The surface our binder covers on this PIN domain-containing protein, from Bacteria candidate phyla, is built mostly from helices and neighbouring loops. It mixes aliphatic and aromatic side chains with polar groups and exposed backbone.

Here is the target: MARVYLDTNFLIDIAEKRDNIRIRDYYQHKIIASSLSFHILAYTFKYKIPSDKLKRLVTYFTVVPLSEDIIQKSLSGPIGDFEDNIQLHSAAVAECDYFLTNDKEILKMKFFGKCEIRNKLNKLT

And here is the starting design, an 80-residue minibinder: DEEEEERRRARQVYDFFVSFFRRYRRRFGDVDPELGAELSSRLGDFDSLFSSPDASVSRLVRLFVRRFNALHALLIERFQ

Backbone model:
């Protein structure tokens, strides 16, 4: 069992069923996302308040809250995009083994601390 | 220099906070007037701090994190 962080776009892909990415493909892992990503999902895709879909989706995740530590570190990098830094530092604070993203610039980093950056995990066995 | 770096960081926090809360208000403020009013008040709080001589990166970050986490708690409650 690994700790797997999903960036905002990966979360959106799962929530909106894009690219055949399904939450069940990851349920043997601890699936982690920032609280920020859920709010971005909600306002971007015009979810109702309340939303039964979003409520159910959240139950599959361990949610990392924003903290002063995360934001302060994100102001200093490692990359130019502040929001992407928030995703990276949230994964680090949650001690994630993997950071899932389709962002090619982030993928070029290969690692952020202990966290290995990938666009996919191998299936079970 | 350190003062110029502090101003750049403060601007980054301010711009991100304002952008985030404005998008939220634009999306939900019409259908939930109480949430709209809350979001307008939070934007006003952040503008007041950013304009004050006491503004610092640490204070802006503390305010942003507190307001964001309060919004998150409110949003989770409404999703029930």
């Amino acid at each position: 069992m690994a700790r797997v962080y999903l960036d905002t776009n990966f979360l959106i892909d799962i929530a909106e069923k894009r690219d055949n990415i399904r939450i069940r493909d990851y349920y043997q892992h601890k699936i982690i996302a920032s609280s920020l990503s859920f709010h971005i999902l909600a306002y971007t895709f015009k979810y109702k308040i309340p939303s039964d879909k979003l409520k159910r989706l959240v139950t599959y995740f361990t949610v990392v809250p924003l903290s002063e530590d995360i934001i302060q570190k994100s102001l200093s990098g490692p990359i130019g995009d502040f929001e992407d830094n928030i995703q990276l530092h949230s994964a680090a604070v949650a001690e994630c083994d993997y950071f899932l993203t389709n962002d090619k610039e982030i993928l070029k980093m290969k690692f952020f601390g202990k966290c290995e950056i990938r666009n996919k995990l191998n299936k079970l066995t | 220099d350190e003062e110029e770096e502090e101003r750049r960081r403060a601007r980054q926090v301010y711009d991100f906070f304002v952008s985030f809360f404005r998008r939220y208000r634009r999306r939900f403020g019409d259908v939930d007037p109480e949430l709209g009013a809350e979001l307008s008040s939070r934007l006003g709080d952040f503008d007041s701090l950013f304009s004050s001589p006491d503004a610092s990166v640490s204070r802006l970050v503390r305010l942003f994190v507190r307001r964001f986490n309060a919004l998150h708690a409110l949003l989770i409650e409404r999703f029930q």

The binder's first helix lies across the target's Leu75, Phe82, Leu36 and Tyr43, while its third runs from the target's Glu68 past His39 to Ile49. All the structures and binding effects we discuss are computed, not measured. Each candidate is compared with the reference, the best design so far. Substitutions always refer to the binder.

## Candidate 1

Gln12Glu + Arg23Lys + Phe28Tyr + Arg78Gln is predicted to be neutral. The new hydroxyl of the binder's Tyr28 hydrogen-bonds to the target backbone at Ala42 and Tyr47, and Lys23 stays against the target's Tyr43. However, binder positions 78 and 79 let go of the target's Ile49, so gains and losses may cancel.

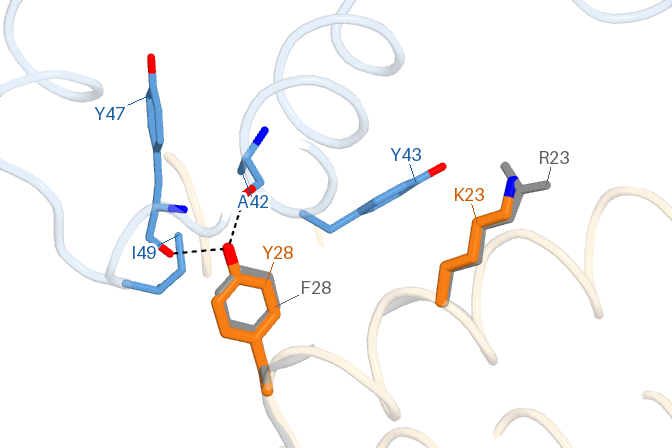
Phe28Tyr and Arg23Lys near target Ala42, Tyr43, Tyr47 and Ile49, with old side chains gray, new ones orange and target residues blue. These views use one predicted model apiece and draw its polar contacts as dashes; the description keeps to bonds found in a majority of the models.

## Candidate 2

With Val61Lys + Phe68Arg + Arg78Tyr + Gln80Arg, computed binding goes down sharply. No reliable bound structure emerges, so we reason from the reference. There, the binder's Val61 touches the target's Ile71, and its Phe68 sits among the target's Leu36, His39 and Leu66. Burying charges in these largely nonpolar sites is probably costly.

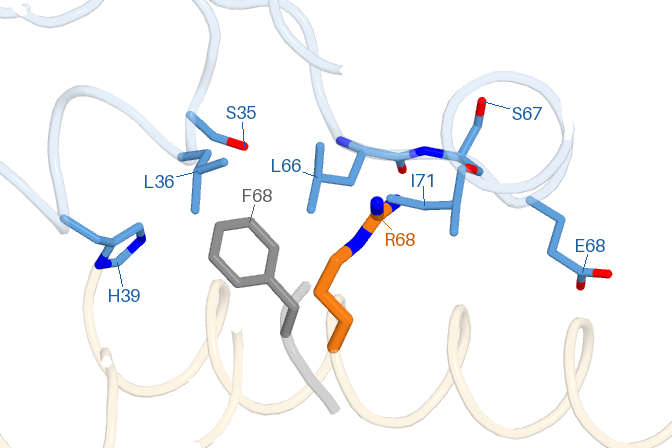
Phe68Arg, overlaid on the reference pose, near target Leu36, His39 and Leu66.

## Candidate 3

Tyr24Arg + Phe28Tyr + Arg62Leu + Phe79Leu is expected to reduce affinity greatly. The binder's Arg24 loses the ring contact with the target's His39, Leu62 cannot form the salt bridge to the target's Glu68, and Leu79 retains only the target's Leu54. This time the binder's Tyr28 merely grazes the surface, suggesting that its hydrogen bonds depend on its surroundings.

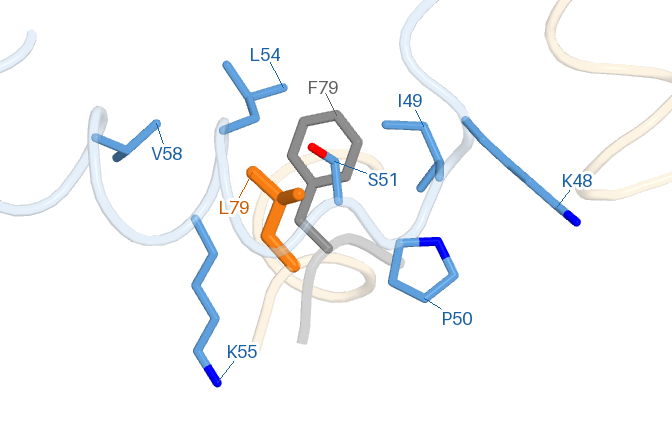
Phe79Leu near target Ile49, Pro50 and Leu54.

## Candidate 4

Arg9Tyr + Phe16Tyr + Leu71Arg + Leu75Lys is predicted to be strongly deleterious, and the complex cannot be modelled with confidence. In the reference, the binder's Phe16 nestles among the target's Leu36, Phe82, Glu83 and Ile86, and the binder's Leu75 meets the target's Ile49. A hydroxyl at the first site or a charge at the second may fit poorly.

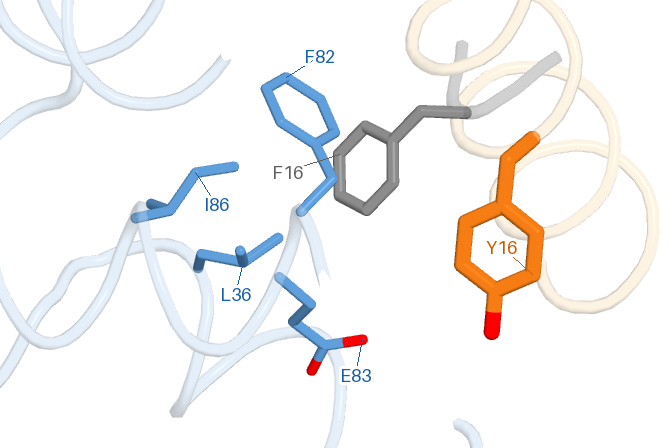
Phe16Tyr, overlaid on the reference pose, near target Leu36, Phe82, Glu83 and Ile86.

## Candidate 5

Computed binding drops steeply for Arg9Thr + Val61Tyr + Phe64Asn + His72Leu. The binding mode is uncertain. The binder's Phe64 normally covers the target's Leu66 and Ile71, a greasy patch ill suited to asparagine, while leucine cannot reproduce the hydrogen bond from the binder's His72 to the target's His39.

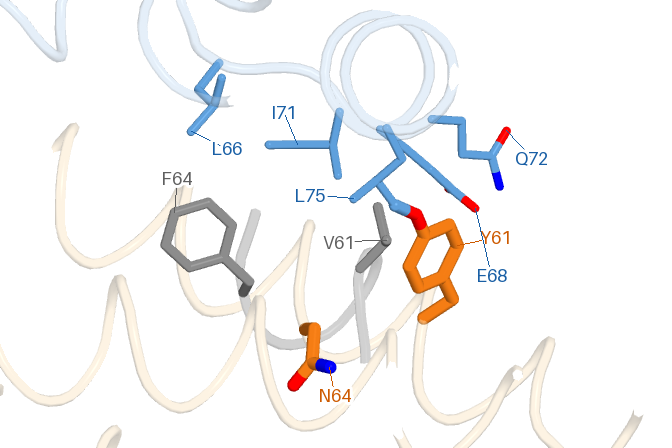
Val61Tyr and Phe64Asn near target Leu66, Glu68, Ile71 and Gln72.

## Candidate 6

For Phe16Asp + Val57Ala + Val61Tyr + Leu75Phe, we expect a large reduction in affinity. Again there is no trustworthy structure. Aspartate at binder position 16 would bring a negative charge into a mostly hydrophobic pocket beside the target's Glu83, and tyrosine may be too bulky at 61. We cannot separate the individual effects.

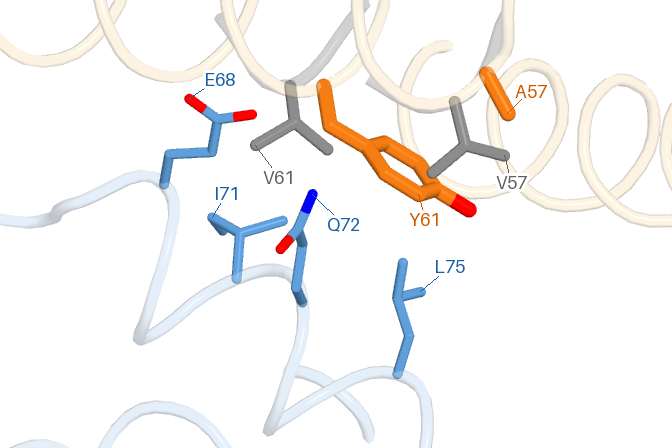
Val61Tyr and Val57Ala near target Glu68, Ile71, Gln72 and Leu75.

## Candidate 7

Phe16Trp + Phe28Tyr + Leu35Asp + Phe64Met is predicted to be highly deleterious. The binder's Trp16 keeps the pocket contacts and Tyr28 bonds to the target backbone. But Met64 leaves the target's Leu66 and Ile71, which the binder's Phe17 now touches, and the binder's Tyr24 loses its hydrogen bond to the target's His39. Asp35, away from the interface, might disturb the binder's own fold.

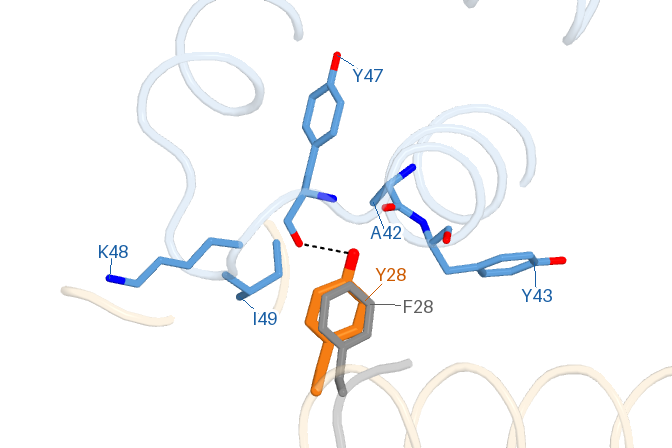
Phe28Tyr near target Ala42, Tyr43, Tyr47 and Ile49.

## Candidate 8

Phe17Ala + Arg27Val + Phe28Tyr + Val61Ile is expected to enhance affinity, and this candidate becomes the reference. The binder's Tyr28 hydrogen-bonds to the target backbone at Ala42 and Tyr47, while Ile61, one carbon larger than valine, additionally reaches the target's Leu75. Val27 preserves contact with the target's Tyr43 and Lys46; position 17 makes no steady contact before or after.

Since Tyr28 also appeared in candidates that did not improve, the credit belongs to the combination. All four substitutions carry forward.

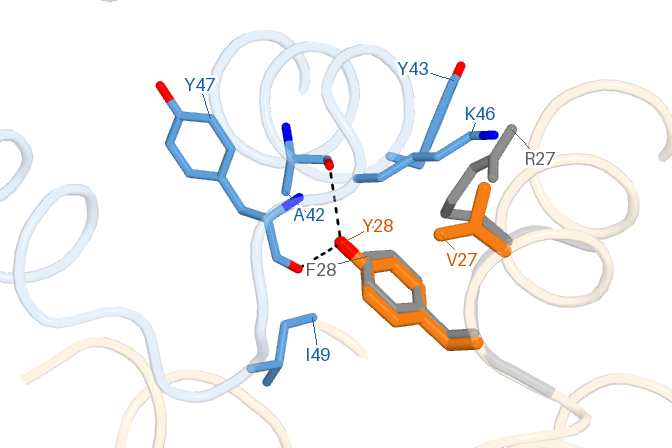
Phe28Tyr and Arg27Val near target Ala42, Tyr43, Lys46 and Tyr47.

## Candidate 9

Computed binding goes down with Gln12Ser + Phe20Tyr + Arg62Tyr + Phe79Tyr. The binder's Tyr20 adds a hydrogen bond to the target's His39, but that apparently cannot offset the losses. The short Ser12 withdraws from the target's Phe82, the salt bridge to the target's Glu68 disappears, and Tyr79 only brushes the target's Ile49 and Pro50.

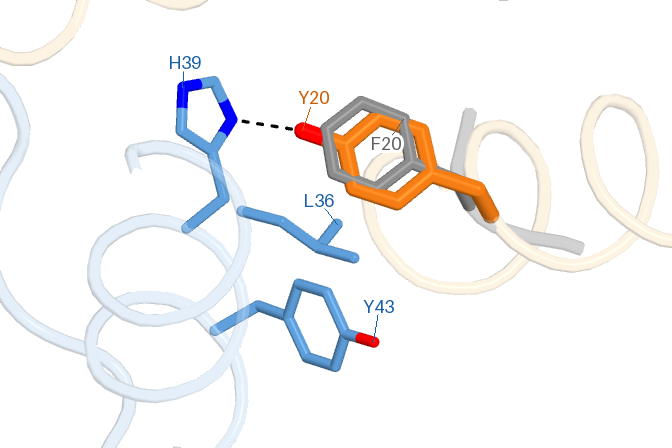
Phe20Tyr near target Leu36, His39 and Tyr43.

## Candidate 10

Arg9Leu + Val27Met + Tyr28Trp + Phe68Asn is expected to reduce affinity substantially. The binder's Leu9 gives up the hydrogen bond to the target's Ser76, and Trp28 spreads along the loop around the target's Tyr47 without tyrosine's backbone bonds. Asn68 bonds to the target's His39 but abandons Ser35 and Leu36. New polar contacts seem not to repay what is lost.

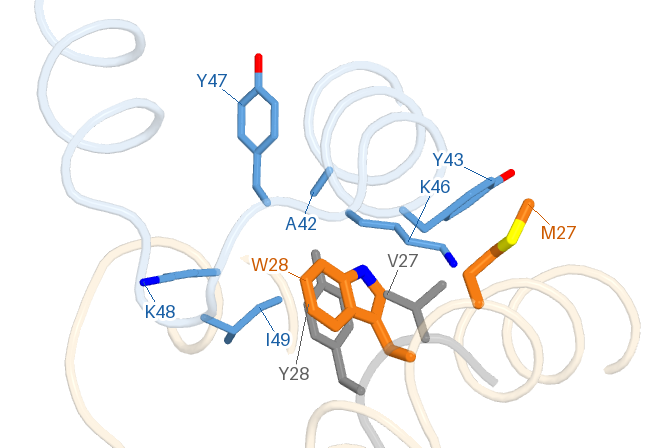
Tyr28Trp and Val27Met near target Tyr43, Lys46, Tyr47 and Lys48.

## Candidate 11

The prediction for Arg9Met + Phe20Pro + Ile61Leu + Arg62Lys is strongly deleterious. Proline removes the binder ring that lay against the target's Leu36, His39 and Tyr43, and probably distorts the first helix. The hydrogen bond to the target's Ser76 also goes, and the binder's Lys62, although positive, forms no salt bridge with the target's Glu68.

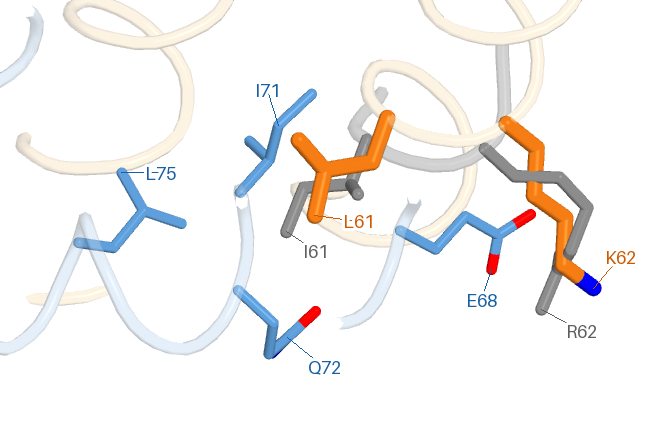
Ile61Leu and Arg62Lys near target Glu68, Ile71, Gln72 and Leu75.

## Candidate 12

With Phe16Pro + Tyr24Trp + Ile61Tyr + Arg62Gln, computed binding falls a long way. The binder finds no convincing placement. Proline at its position 16 would both empty the pocket by the target's Phe82 and strain the helix, while Tyr61 may crowd the target's Ile71 and Gln72.

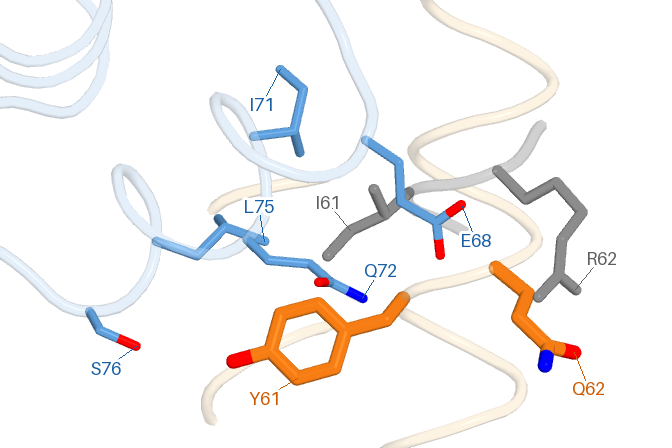
Ile61Tyr and Arg62Gln near target Glu68, Ile71, Gln72 and Leu75.

## Candidate 13

Arg9Lys + Gln12Glu + Val27Arg + Phe79Tyr should leave predicted affinity essentially unchanged, so the reference stays. The binder's Lys9 preserves the hydrogen bond to the target's Ser76, and Glu12 still touches the target's Leu75 and Phe82. Arg27 adds a bond to the target's Lys46 backbone, while Tyr79 trades the target's Ile49 and Leu54 for Lys55. These edges of the interface appear tolerant.

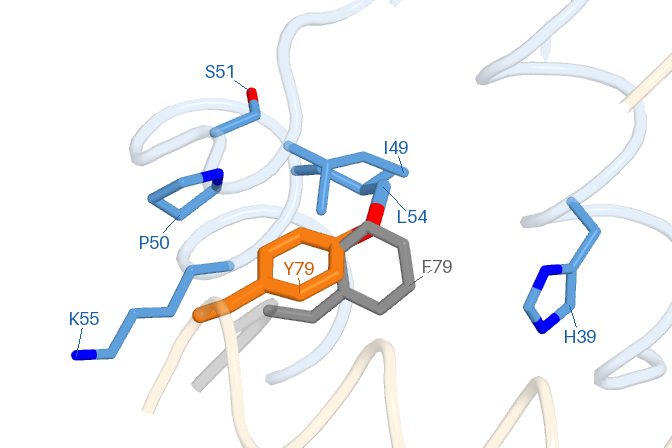
Phe79Tyr near target Ile49, Leu54 and Lys55.

## Candidate 14

Arg23Gln + Tyr28Leu + Ile61Leu + Arg62Asn is predicted to be severely deleterious, with no dependable model of the complex. Leucine at binder position 28 has no hydroxyl for the target backbone, and Asn62 has no charge to pair with the target's Glu68. Both losses may contribute, though we cannot check them structurally.

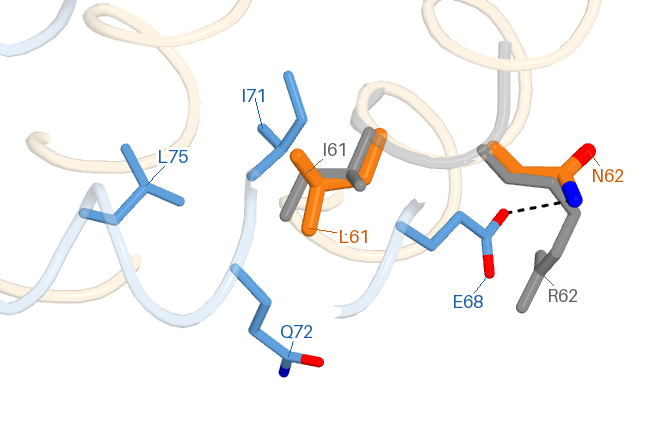
Ile61Leu and Arg62Asn near target Glu68, Ile71, Gln72 and Leu75.

## Candidate 15

A large fall in computed binding follows Phe16Val + Phe64Val + His72Asn + Phe79Met. Of its former pocket partners, the binder's Val16 reaches only the target's Phe82. Val64 loses the target's Leu66 and Met79 loses its Ile49, although Asn72 keeps a hydrogen bond to the target's His39. Removing several rings together probably leaves the surface underfilled.

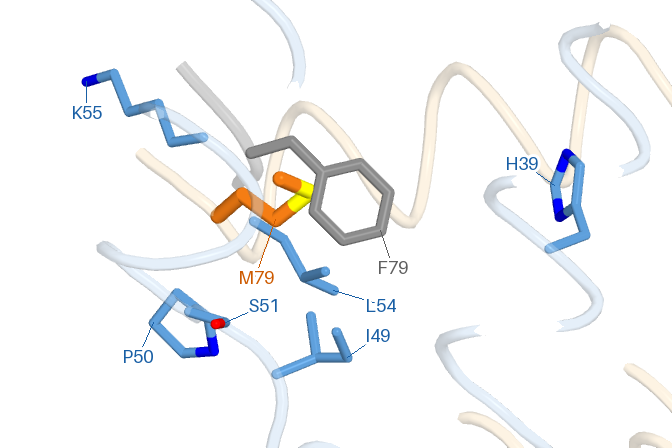
Phe79Met near target Ile49, Leu54 and Lys55.

## Candidate 16

Val57Met + Ile61Leu + Phe64Leu + Phe68Met comes out neutral in the prediction and is not kept. The binder's Leu64 still meets the target's Ile71, Met68 still meets its Leu66, and Met57 gains its Gln72. Several contacts vanish, including the salt bridge to the target's Glu68 and the hydrogen bond from the binder's His72, so neither looks indispensable. Keeping this face hydrophobic may matter more than keeping it aromatic.

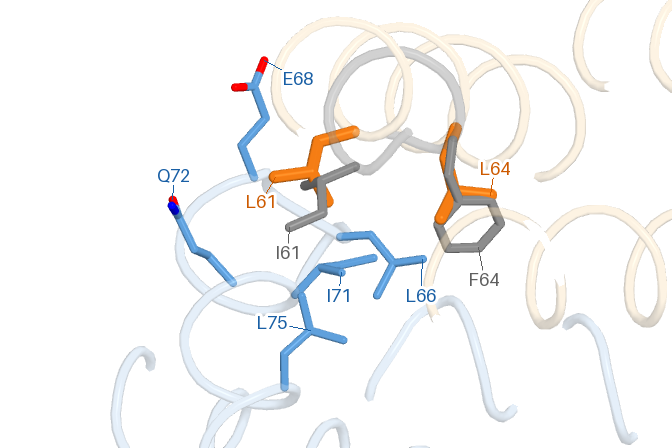
Ile61Leu and Phe64Leu near target Leu66, Glu68, Ile71 and Gln72.

## Candidate 17

Computed binding goes up with Gln12Ile + Arg23Lys + Val31Ser + Leu75Phe, and all four pass into the new reference. The binder's Phe75 keeps the target's His39 and Ile49 and extends to its Leu54. Ile12 offers a fully nonpolar side chain to the target's Leu75 and Phe82, Lys23 remains on the target's Tyr43, and Ser31 makes no steady contact.

Better hydrophobic coverage is a plausible explanation. Phe75 also appeared in candidate 6, where its companions may have masked any benefit.

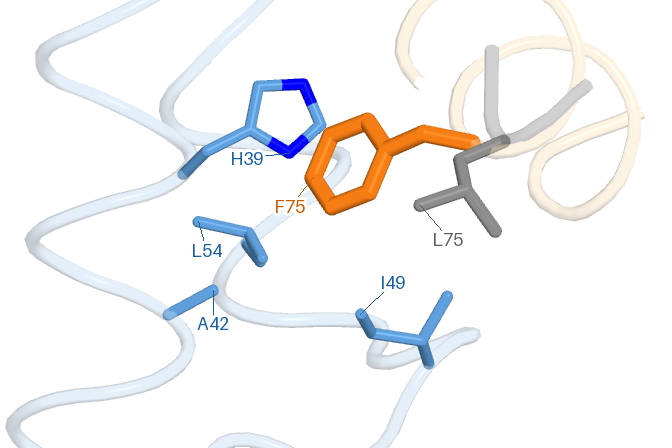
Leu75Phe near target His39, Ala42, Ile49 and Leu54.

## Candidate 18

Arg8Ile + Lys23Leu + Phe64Asn + Phe68Lys is expected to reduce affinity drastically. No credible complex is obtained. The binder's Phe64 and Phe68 together cover the target's Leu36, Leu66 and Ile71, and an amide and a charge are probably poor replacements there.

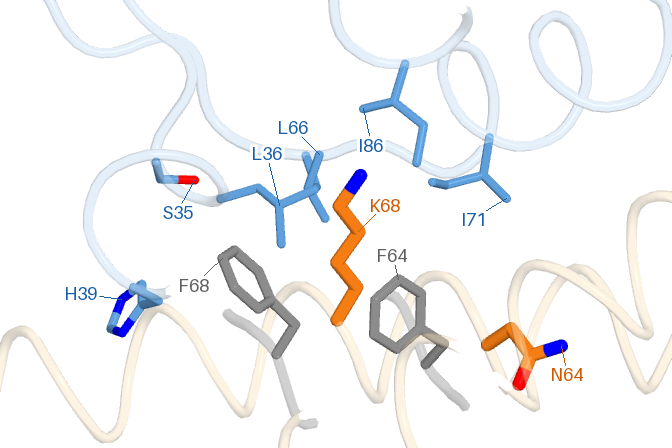
Phe68Lys and Phe64Asn, overlaid on the reference pose, near target Leu36, Leu66 and Ile71.

## What the target wants

The best design overall is candidate 17: DEEEEERRRARIVYDFAVSFFRKYRRVYGDSDPELGAELSSRLGDFDSLFSSPDASVSRLIRLFVRRFNALHALFIERFQ

It carries Gln12Ile + Phe17Ala + Arg23Lys + Arg27Val + Phe28Tyr + Val31Ser + Val61Ile + Leu75Phe. Its interface is modelled with confidence, and it is predicted to bind far better than the starting design.

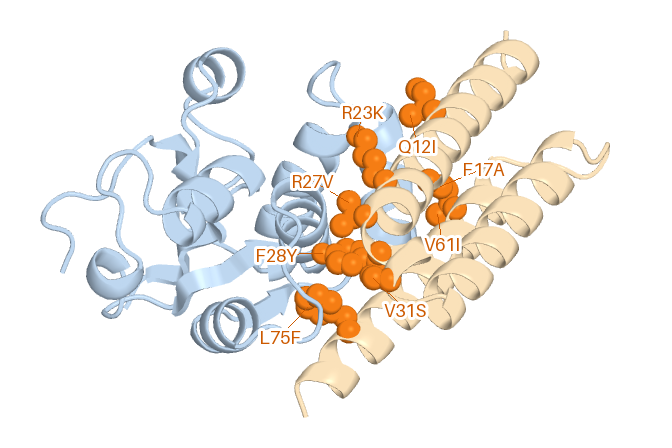
The final complex, with the target pale blue, the binder pale orange and side chains that differ from the start as orange spheres.

Because substitutions came in groups, our lessons are inferences. The predictions favor a hydrophobic centre: binder Phe16 in the pocket by the target's Phe82 and Ile86, Phe20 against the target's Leu36 and Tyr43, and large nonpolar residues at binder positions 64 and 68 over the target's Leu66 and Ile71. Around this, they favor isoleucine at binder positions 12 and 61, beside the target's Leu75, and phenylalanine at 75, reaching the target's Ile49 and Leu54.

The favored polar contacts join binder Tyr28 to the target backbone at Ala42 and Tyr47, binder Tyr24 and His72 to the target's His39, and arginine or lysine at binder position 9 to the target's Ser76. Binder Arg62 opposite the target's Glu68 is worth keeping, though its salt bridge can lapse.

The predictions argue against charged or small polar residues in the hydrophobic centre, tyrosine at binder position 61, and proline in the first helix. They favor covering the nonpolar surface first, then adding hydrogen bonds that leave that coverage intact.